# Fitting a helical minibinder to a cupin's strands and loops

How does a binder grip a surface built largely from threonines, prolines, acidic side chains and exposed backbone? Its polar groups are comfortable in water, so burying them means supplying replacement partners, while its scattered nonpolar patches call for a close fit.

The surface belongs to an (S)-ureidoglycine aminohydrolase cupin domain-containing protein from Saccharomycetales, possibly just one domain of it. Every structure and binding outcome here is computed, not measured.

Target sequence: MPLLYKPAAEGKDVKPAQIPSPGNNSFLEDTFTSDAPKDKQISCGFYRQEKGEPLVYTYDCDEMKIIVEVSGEFTLTDETGKKVSAKPGDVFYFSKGTTITFESTDYALAFFTGLRPNGAA

Starting binder, 84 residues: SIREQIERVQGAMELLENSIDYLREAGKRLSRELRDAKERGGSEAEIQQIKKNITRAMRQRSALKRALDALEEELRALERELAS

The two are predicted to dock like this:
Amino acid sequence: MPLLYKPAAEGKDVKPAQIPSPGNNSFLEDTFTSDAPKDKQISCGFYRQEKGEPLVYTYDCDEMKIIVEVSGEFTLTDETGKKVSAKPGDVFYFSKGTTITFESTDYALAFFTGLRPNGAA
Amino acid sequence: SIREQIERVQGAMELLENSIDYLREAGKRLSRELRDAKERGGSEAEIQQIKKNITRAMRQRSALKRALDALEEELRALERELAS
Repeated sequence: MPLLYKPAAEGKDVKPAQIPSPGNNSFLEDTFTSDAPKDKQISCGFYRQEKGEPLVYTYDCDEMKIIVEVSGEFTLTDETGKKVSAKPGDVFYFSKGTTITFESTDYALAFFTGLRPNGAA
Repeated sequence: SIREQIERVQGAMELLENSIDYLREAGKRLSRELRDAKERGGSEAEIQQIKKNITRAMRQRSALKRALDALEEELRALERELAS
């Protein structure tokens, strides 16, 4: 099977599609989805959060995220009130059922991989 | 303190309630956008993106409602502890 890749100019550097969010400031797009039954697929892609209203998001699948870029401050707050100020290179694990509040003072960009079908985020 | 925890939970519940309300309204808007795009013969890519966002809104609204239910249970427990 051939290697599939997305050069940065076609992936990371392309603004992801806007997703519904109260501030119209959240963007997410899948890059690849594995060729497997839907309950065994992994999907990866990029998430961008811009300044404005926080995004409150509940995971219905396991996901891991690495932070690629941060301008200003980018924070993640969980249900217990634990808050992390994220930096490029930080890695996060979100188990199914976790609720996170994402907030940026300018913008942040992350790469994610989640156990879910394409577009199911 | 128990009172500080109650305030934290109440603040989180407000955020979830606002997001649930936003997603309900977003779902209505996206449904109108889908209808309009189909009527004017919009591209397959445009139509699929709108459909994807409708599904996102529905799924997130359901997930946020479950998270809200859990916070309501936590609040009731904290209130009982405060009263004891």

The binder meets the target with two helices. Each trial makes substitutions in the parent sequence, the best binder so far, which is replaced only when predicted affinity improves.

## Trial 1

What follows from changing lysine 52 to glutamine and arginine 56 to asparagine in helix 2? Lys52 grazes target Asn118 and Gly119. Arg56 rests against target Ile19 and Ala121, hydrogen-bonding to the latter's backbone.

Prediction: Modelled affinity falls sharply. The binder cannot be placed reliably, so its contacts are unknown and neither substitution can be singled out.

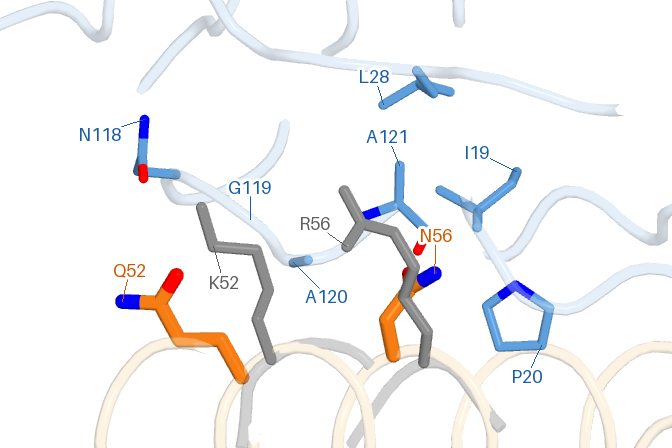
Arginine 56 to asparagine and lysine 52 to glutamine, overlaid on the parent's pose, with old side chains gray, new ones orange, and target residues including Ile19 and Ala121 blue. Dashes in these pictures mark polar contacts in a single prediction; a bond that most other predictions lack is treated as absent in the text.

## Trial 2

How does tyrosine 22 to asparagine fare? This helix 1 ring covers target Pro20, Ser21 and Pro22 and hydrogen-bonds to Ser21's backbone.

Prediction: Computed affinity decreases. Asn22 reaches only Pro22, and binder Arg56 and Arg59 lose polar contacts, so the cost may extend beyond this loop.

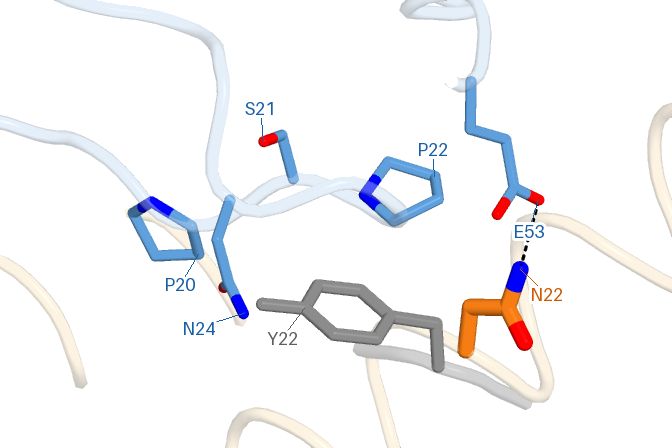
Tyrosine 22 to asparagine, beside target Pro20, Ser21 and Pro22.

## Trial 3

What about alanine 26 to isoleucine? The alanine, in helix 1, just brushes target Pro20.

Prediction: The variant is less likely to bind, by the model. Ile26 meets target Pro20 and Ser21, but binder Tyr22 loses its Pro20 contact and hydrogen bond, suggesting crowding.

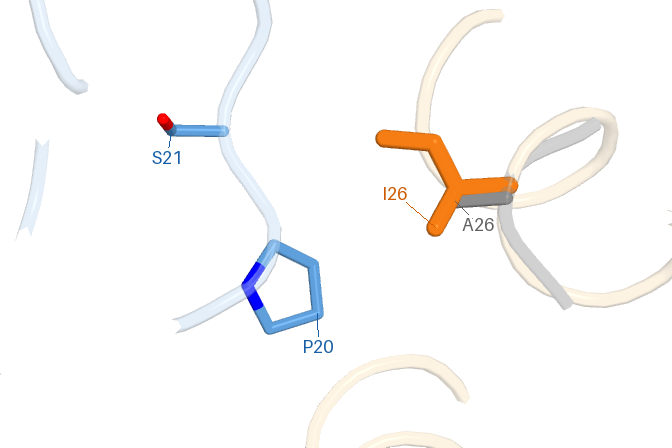
Alanine 26 to isoleucine, beside target Pro20 and Ser21.

## Trial 4

What does arginine 59 to glutamine do? From helix 2, Arg59 forms a salt bridge with target Asp60 and lies against Ala120, hydrogen-bonding to its backbone.

Prediction: Expected affinity holds roughly steady. Gln59 only skims Ala120, but binder Arg66 now pairs with Asp60, plausibly compensating.

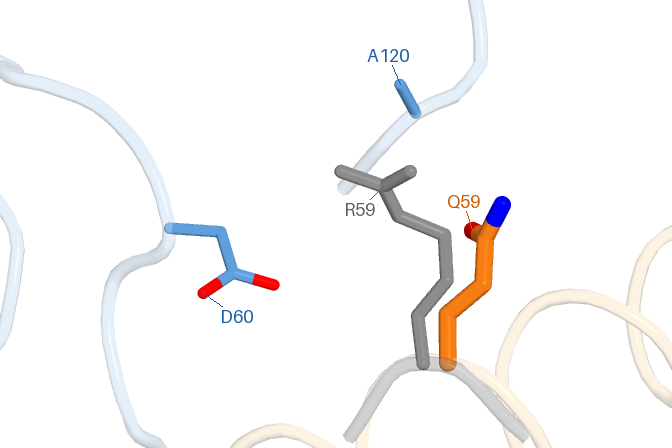
Arginine 59 to glutamine, near target Asp60 and Ala120.

## Trial 5

And glutamine 49 to arginine with arginine 59 to serine? Gln49, in helix 2, grazes target Ala17 and Gln18, while Arg59 engages target Asp60 and Ala120.

Prediction: There is little change in modelled affinity. Neither new residue keeps a lasting contact, and binder Arg66 again takes over the salt bridge.

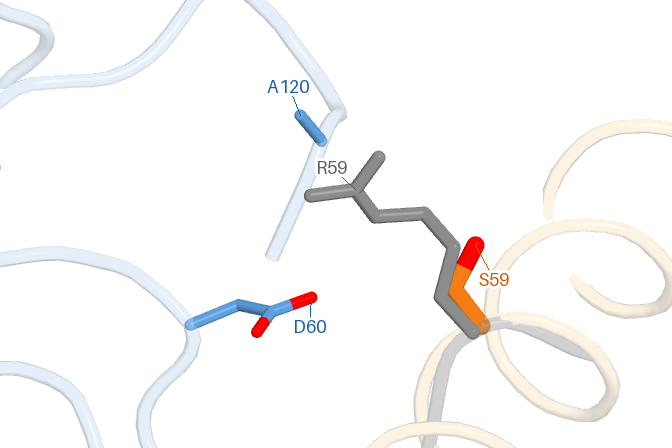
Arginine 59 to serine, near target Asp60 and Ala120.

## Trial 6

What happens with tyrosine 22 to methionine plus arginine 56 to valine? Tyr22 covers the target's Pro20–Pro22 loop, and Arg56 spans target Ile19 and Ala121.

Prediction: Computed affinity falls steeply. Met22 touches only Pro22, Val56 only Pro20, and binder Arg59 loses its salt bridge. Valine lacks arginine's reach and side-chain hydrogen bonds, a likely cost, though methionine may contribute.

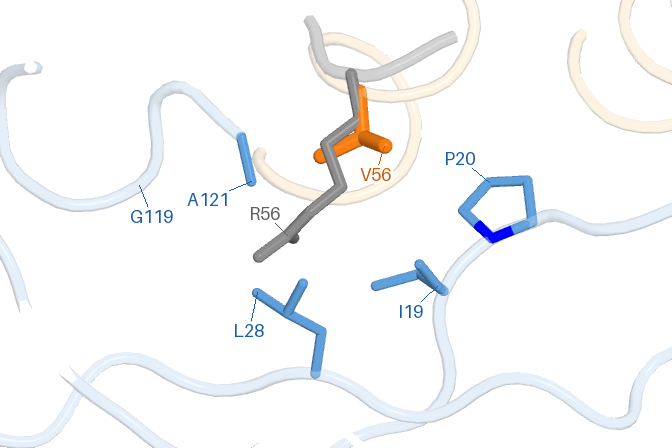
Arginine 56 to valine, with target Ile19, Pro20 and Ala121.

## Trial 7

How do leucine 15 to phenylalanine and arginine 59 to asparagine combine? Leu15, in helix 1, lightly contacts target Val56 and Thr101, while Arg59 holds target Asp60 and Ala120.

Prediction: Expected affinity decreases. Phe15 grazes only Val56, Asn59 skims Asp60 and Ala120, and binder Arg66 bridges to Asp60. Earlier tolerance at position 59 casts suspicion on the phenylalanine without isolating it.

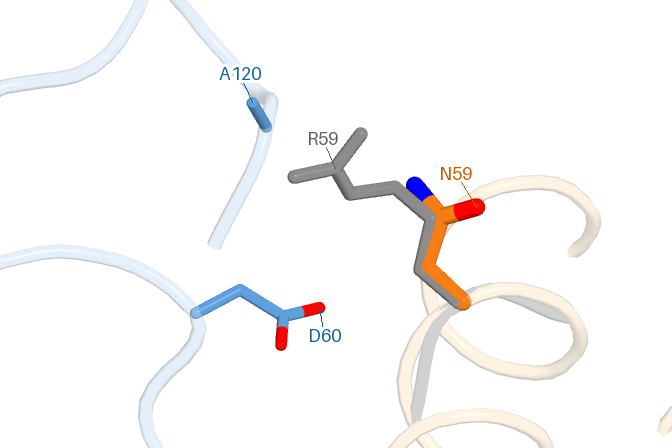
Arginine 59 to asparagine, near target Asp60 and Ala120.

## Trial 8

What comes of alanine 63 to threonine? This helix 2 methyl group sits against Thr58 on a target strand.

Prediction: Modelled affinity falls. Thr63 touches target Asp60 as well as Thr58, so lost contact is not the explanation. A polar, beta-branched residue may suit this helical position poorly.

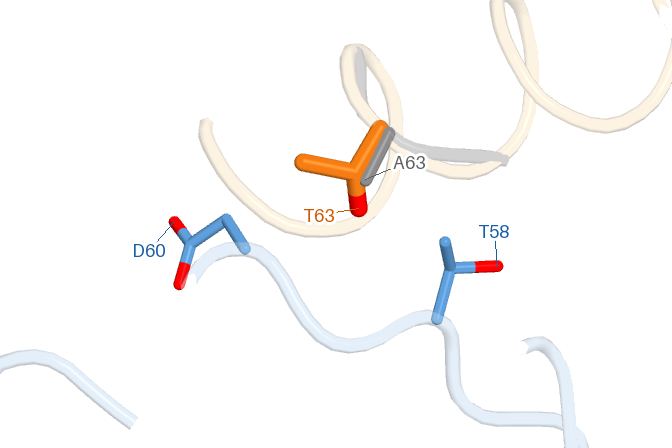
Alanine 63 to threonine, facing target Thr58 and Asp60.

## Trial 9

What is the effect of alanine 12 to leucine in helix 1 and glutamate 74 to arginine in helix 2? Neither original residue consistently touches the target.

Prediction: Computed affinity rises, and both substitutions enter the parent sequence. Leu12 lies against target Glu79, binder Arg8 gains a hydrogen bond to target Thr80's backbone, and Arg74 makes no stable contact. Added packing or a more favorable charge near acidic Glu79 could be responsible.

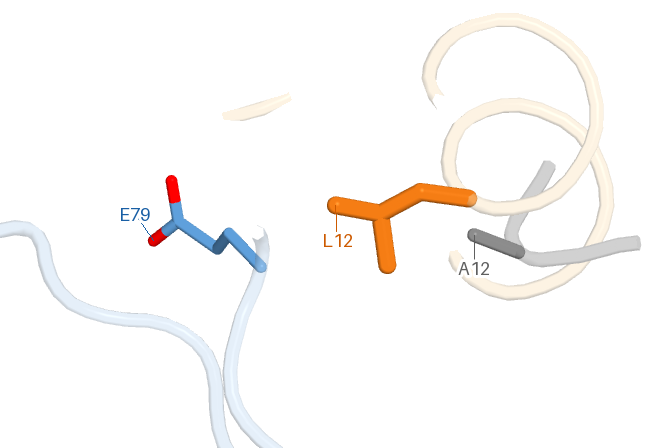
Alanine 12 to leucine, beside target Glu79.

## Trial 10

Where does arginine 66 to alanine lead? In the parent, this helix 2 arginine only brushes target Asp60.

Prediction: Expected affinity is about the same. Ala66 has no lasting contact, probably a small sacrifice while binder Arg59 supplies the salt bridge.

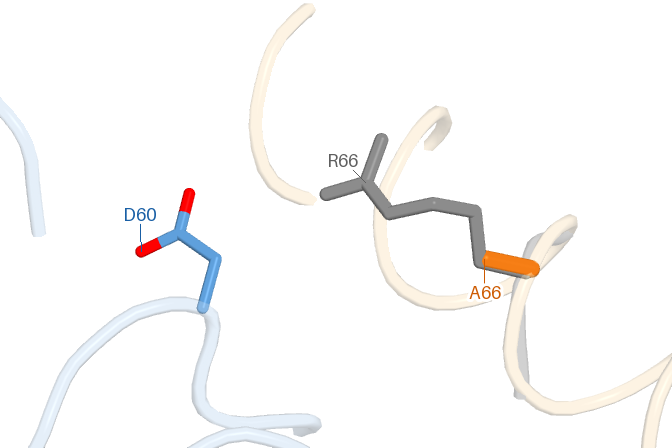
Arginine 66 to alanine, near target Asp60.

## Trial 11

How does alanine 63 to threonine behave in the current parent? Ala63 still rests on target Thr58.

Prediction: By the model, binding is again less likely. Thr63 retains that contact, while binder Arg56 loses its packing against target Ala121. The repeat supports a poor fit for threonine.

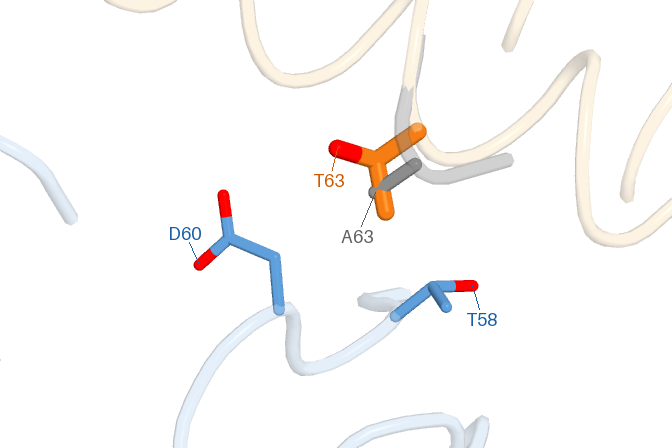
Alanine 63 to threonine, facing target Thr58 and Asp60.

## Trial 12

What about tyrosine 22 to tryptophan with lysine 52 to arginine? Tyr22 lies along the target's Pro20–Pro22 loop, and Lys52 skims target Asn118 and Gly119.

Prediction: Modelled affinity hardly moves. Arg52 has no steady partner, and Trp22 covers the same loop without the hydrogen bond, suggesting that bond is dispensable.

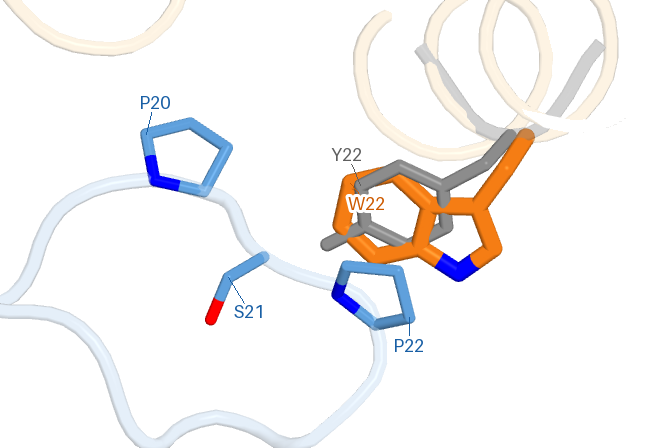
Tyrosine 22 to tryptophan, beside target Pro20, Ser21 and Pro22.

## Trial 13

What results from lysine 52 to glycine and arginine 59 to phenylalanine? Lys52 grazes target Asn118 and Gly119, while Arg59 bonds to target Asp60 and Ala120's backbone.

Prediction: Computed affinity decreases. Neither replacement holds the target, and binder Arg56 stops packing against target Ala121. Glycine may loosen the helix, and no replacement salt bridge appears; either could matter.

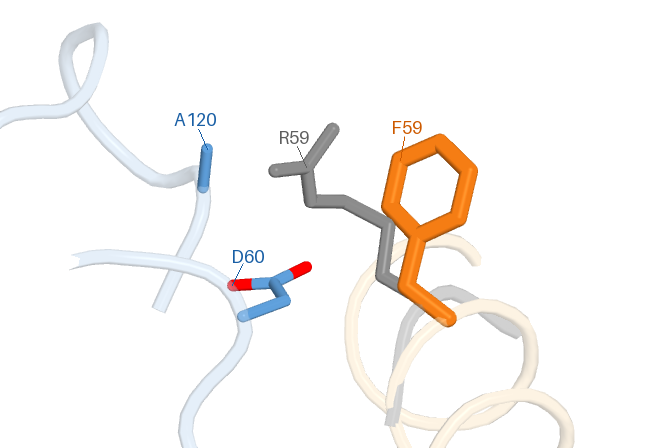
Arginine 59 to phenylalanine, near target Asp60 and Ala120.

## Trial 14

How does tyrosine 22 to glutamine compare? The ring spans target Pro20 through Pro22, bonding to Ser21's backbone.

Prediction: Expected affinity stays roughly level. Gln22 touches only Pro22, and binder Gln60 loses its hydrogen bond to target Thr58. However, binder Leu23, Arg56 and Ala57 close onto Pro20, a possible compensation not seen with asparagine.

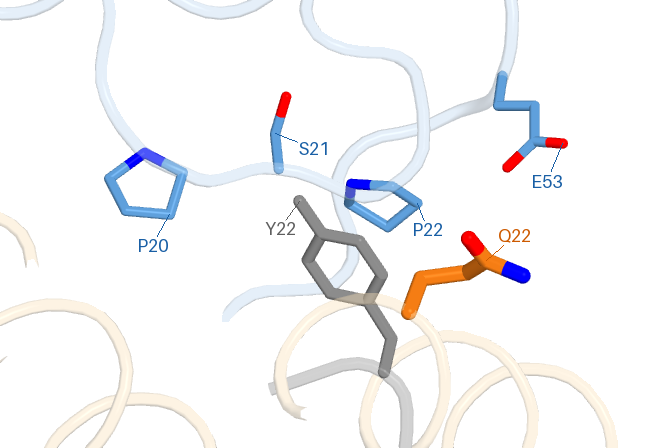
Tyrosine 22 to glutamine, beside target Pro20, Ser21 and Pro22.

## Trial 15

What does arginine 56 to glutamate do? Arg56 contacts target Ile19 and hydrogen-bonds to the backbone of Ala121, the last residue of the target chain shown.

Prediction: Modelled affinity falls a long way. Glu56 makes only glancing contacts, and binder Gln60 loses its backbone hydrogen bond, although some contacts form elsewhere. Glutamate cannot donate arginine's hydrogen bond and may be repelled by the target's terminal carboxylate.

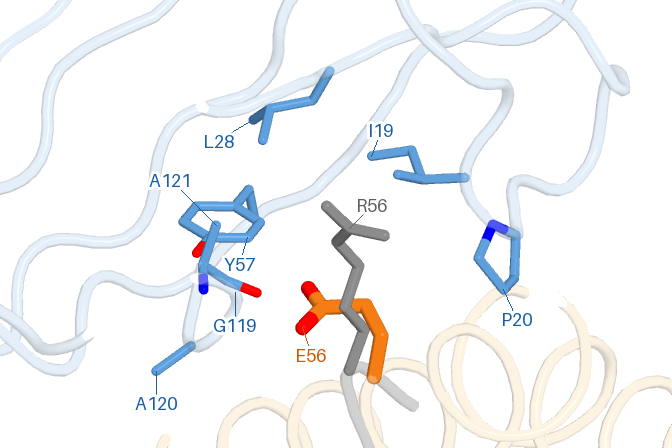
Arginine 56 to glutamate, with target Ile19, Pro20, Tyr57 and Ala121.

## Trial 16

What follows from leucine 12 to phenylalanine and tyrosine 22 to leucine? Leu12 meets target Glu79, and Tyr22 covers target Pro20 through Pro22.

Prediction: Computed affinity is essentially unchanged. Phe12 adds target Thr99, and Leu22 touches target Pro22 and Glu53. Further contacts along helix 1 may offset losses on helix 2, including binder Asn53's hydrogen bond to target Gln18.

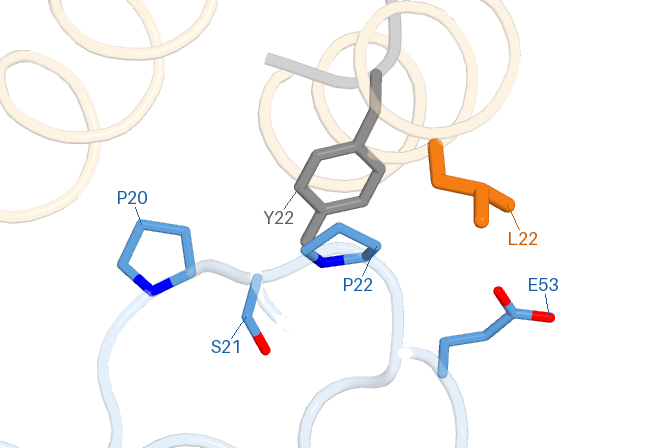
Tyrosine 22 to leucine, with target Pro20, Pro22 and Glu53.

## Trial 17

How does alanine 63 to leucine fare? The alanine's one partner is target Thr58.

Prediction: Expected affinity increases, and Leu63 joins the parent sequence. It spans target Thr58 and Asp60, and binder Arg56 gains target Pro20, although binder Arg8 loosens from target Thr80. Threonine could also reach Asp60, so leucine's advantage probably lies in its larger nonpolar surface and preference for helices.

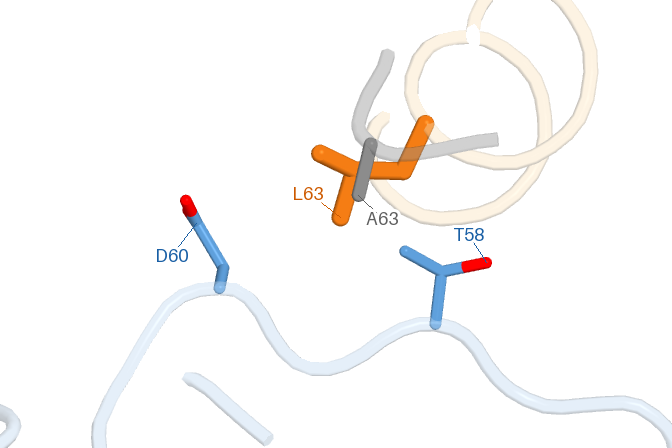
Alanine 63 to leucine, facing target Thr58 and Asp60.

## Trial 18

What happens with arginine 8 to phenylalanine and tyrosine 22 to phenylalanine? Arg8, in helix 1, now only grazes target Thr80 and Gly81. Tyr22 still covers target Pro20 through Pro22.

Prediction: Modelled affinity rises, and both substitutions are kept. Phe8 spreads across target Thr77, Glu79, Thr80 and Gly81, while Phe22 preserves the loop packing without a hydrogen bond. Binder Arg59 loses its salt bridge. Phe8's broad contact is a plausible cause, but neither substitution is tested alone.

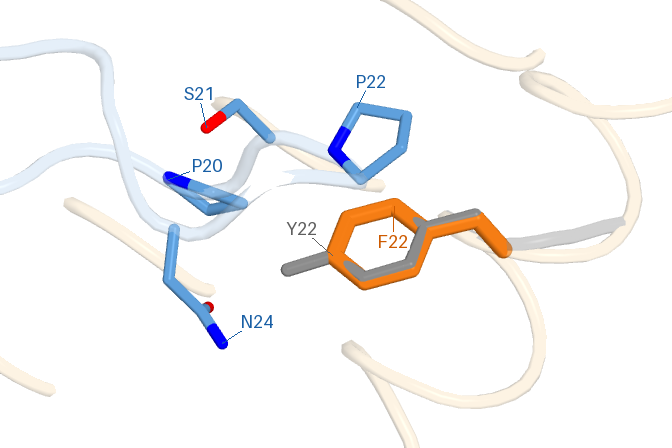
Tyrosine 22 to phenylalanine, beside target Pro20, Ser21 and Pro22.

## What this target wants

The trial 18 variant is the best overall, with predicted affinity far above the start and a confidently modelled interface. It carries Phe8, Leu12, Phe22, Leu63 and Arg74.

Final sequence: SIREQIEFVQGLMELLENSIDFLREAGKRLSRELRDAKERGGSEAEIQQIKKNITRAMRQRSLLKRALDALEERLRALERELAS

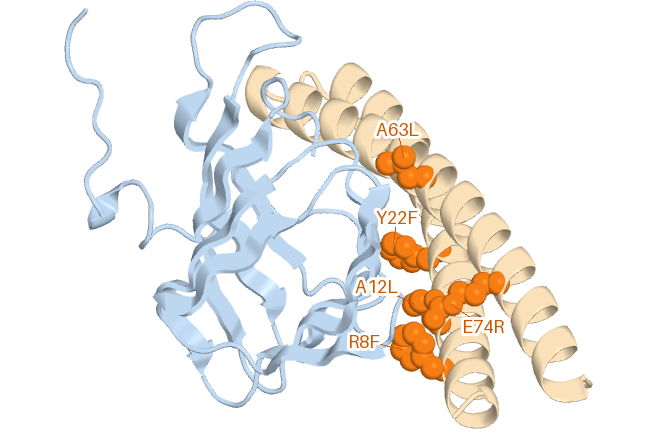
The final complex, with the target pale blue, the binder pale orange and side chains that differ from the start as orange spheres.

The predictions favor nonpolar side chains over the target's strands and adjoining loops. Leucine at binder position 63, against target Thr58 and Asp60, is the one gain isolated. Phe8 and Leu12, each introduced in a pair, cover the region around target Glu79, while Leu15, Leu16 and Leu64 gather on target Val56. At position 22, an aromatic ring covers the target's proline loop most fully, though glutamine is tolerated.

They also favor polar side chains that reach the target's backbone. Arg56, bonded to target Ala121, appears most important, since every variant lacking it fares far worse. Binder Asn53, Arg59, Gln60 and, in the final model, Arg74 bond to target Gln18, Ala120, Thr58 and Glu79 respectively. Arg59 can be dispensable when Arg66 pairs with target Asp60.

The predictions disfavor glutamate at 56, threonine at 63, isoleucine at 26 and asparagine at 22. Phenylalanine at 15 or 59 and glycine at 52 also warrant caution, though that evidence comes only from paired substitutions.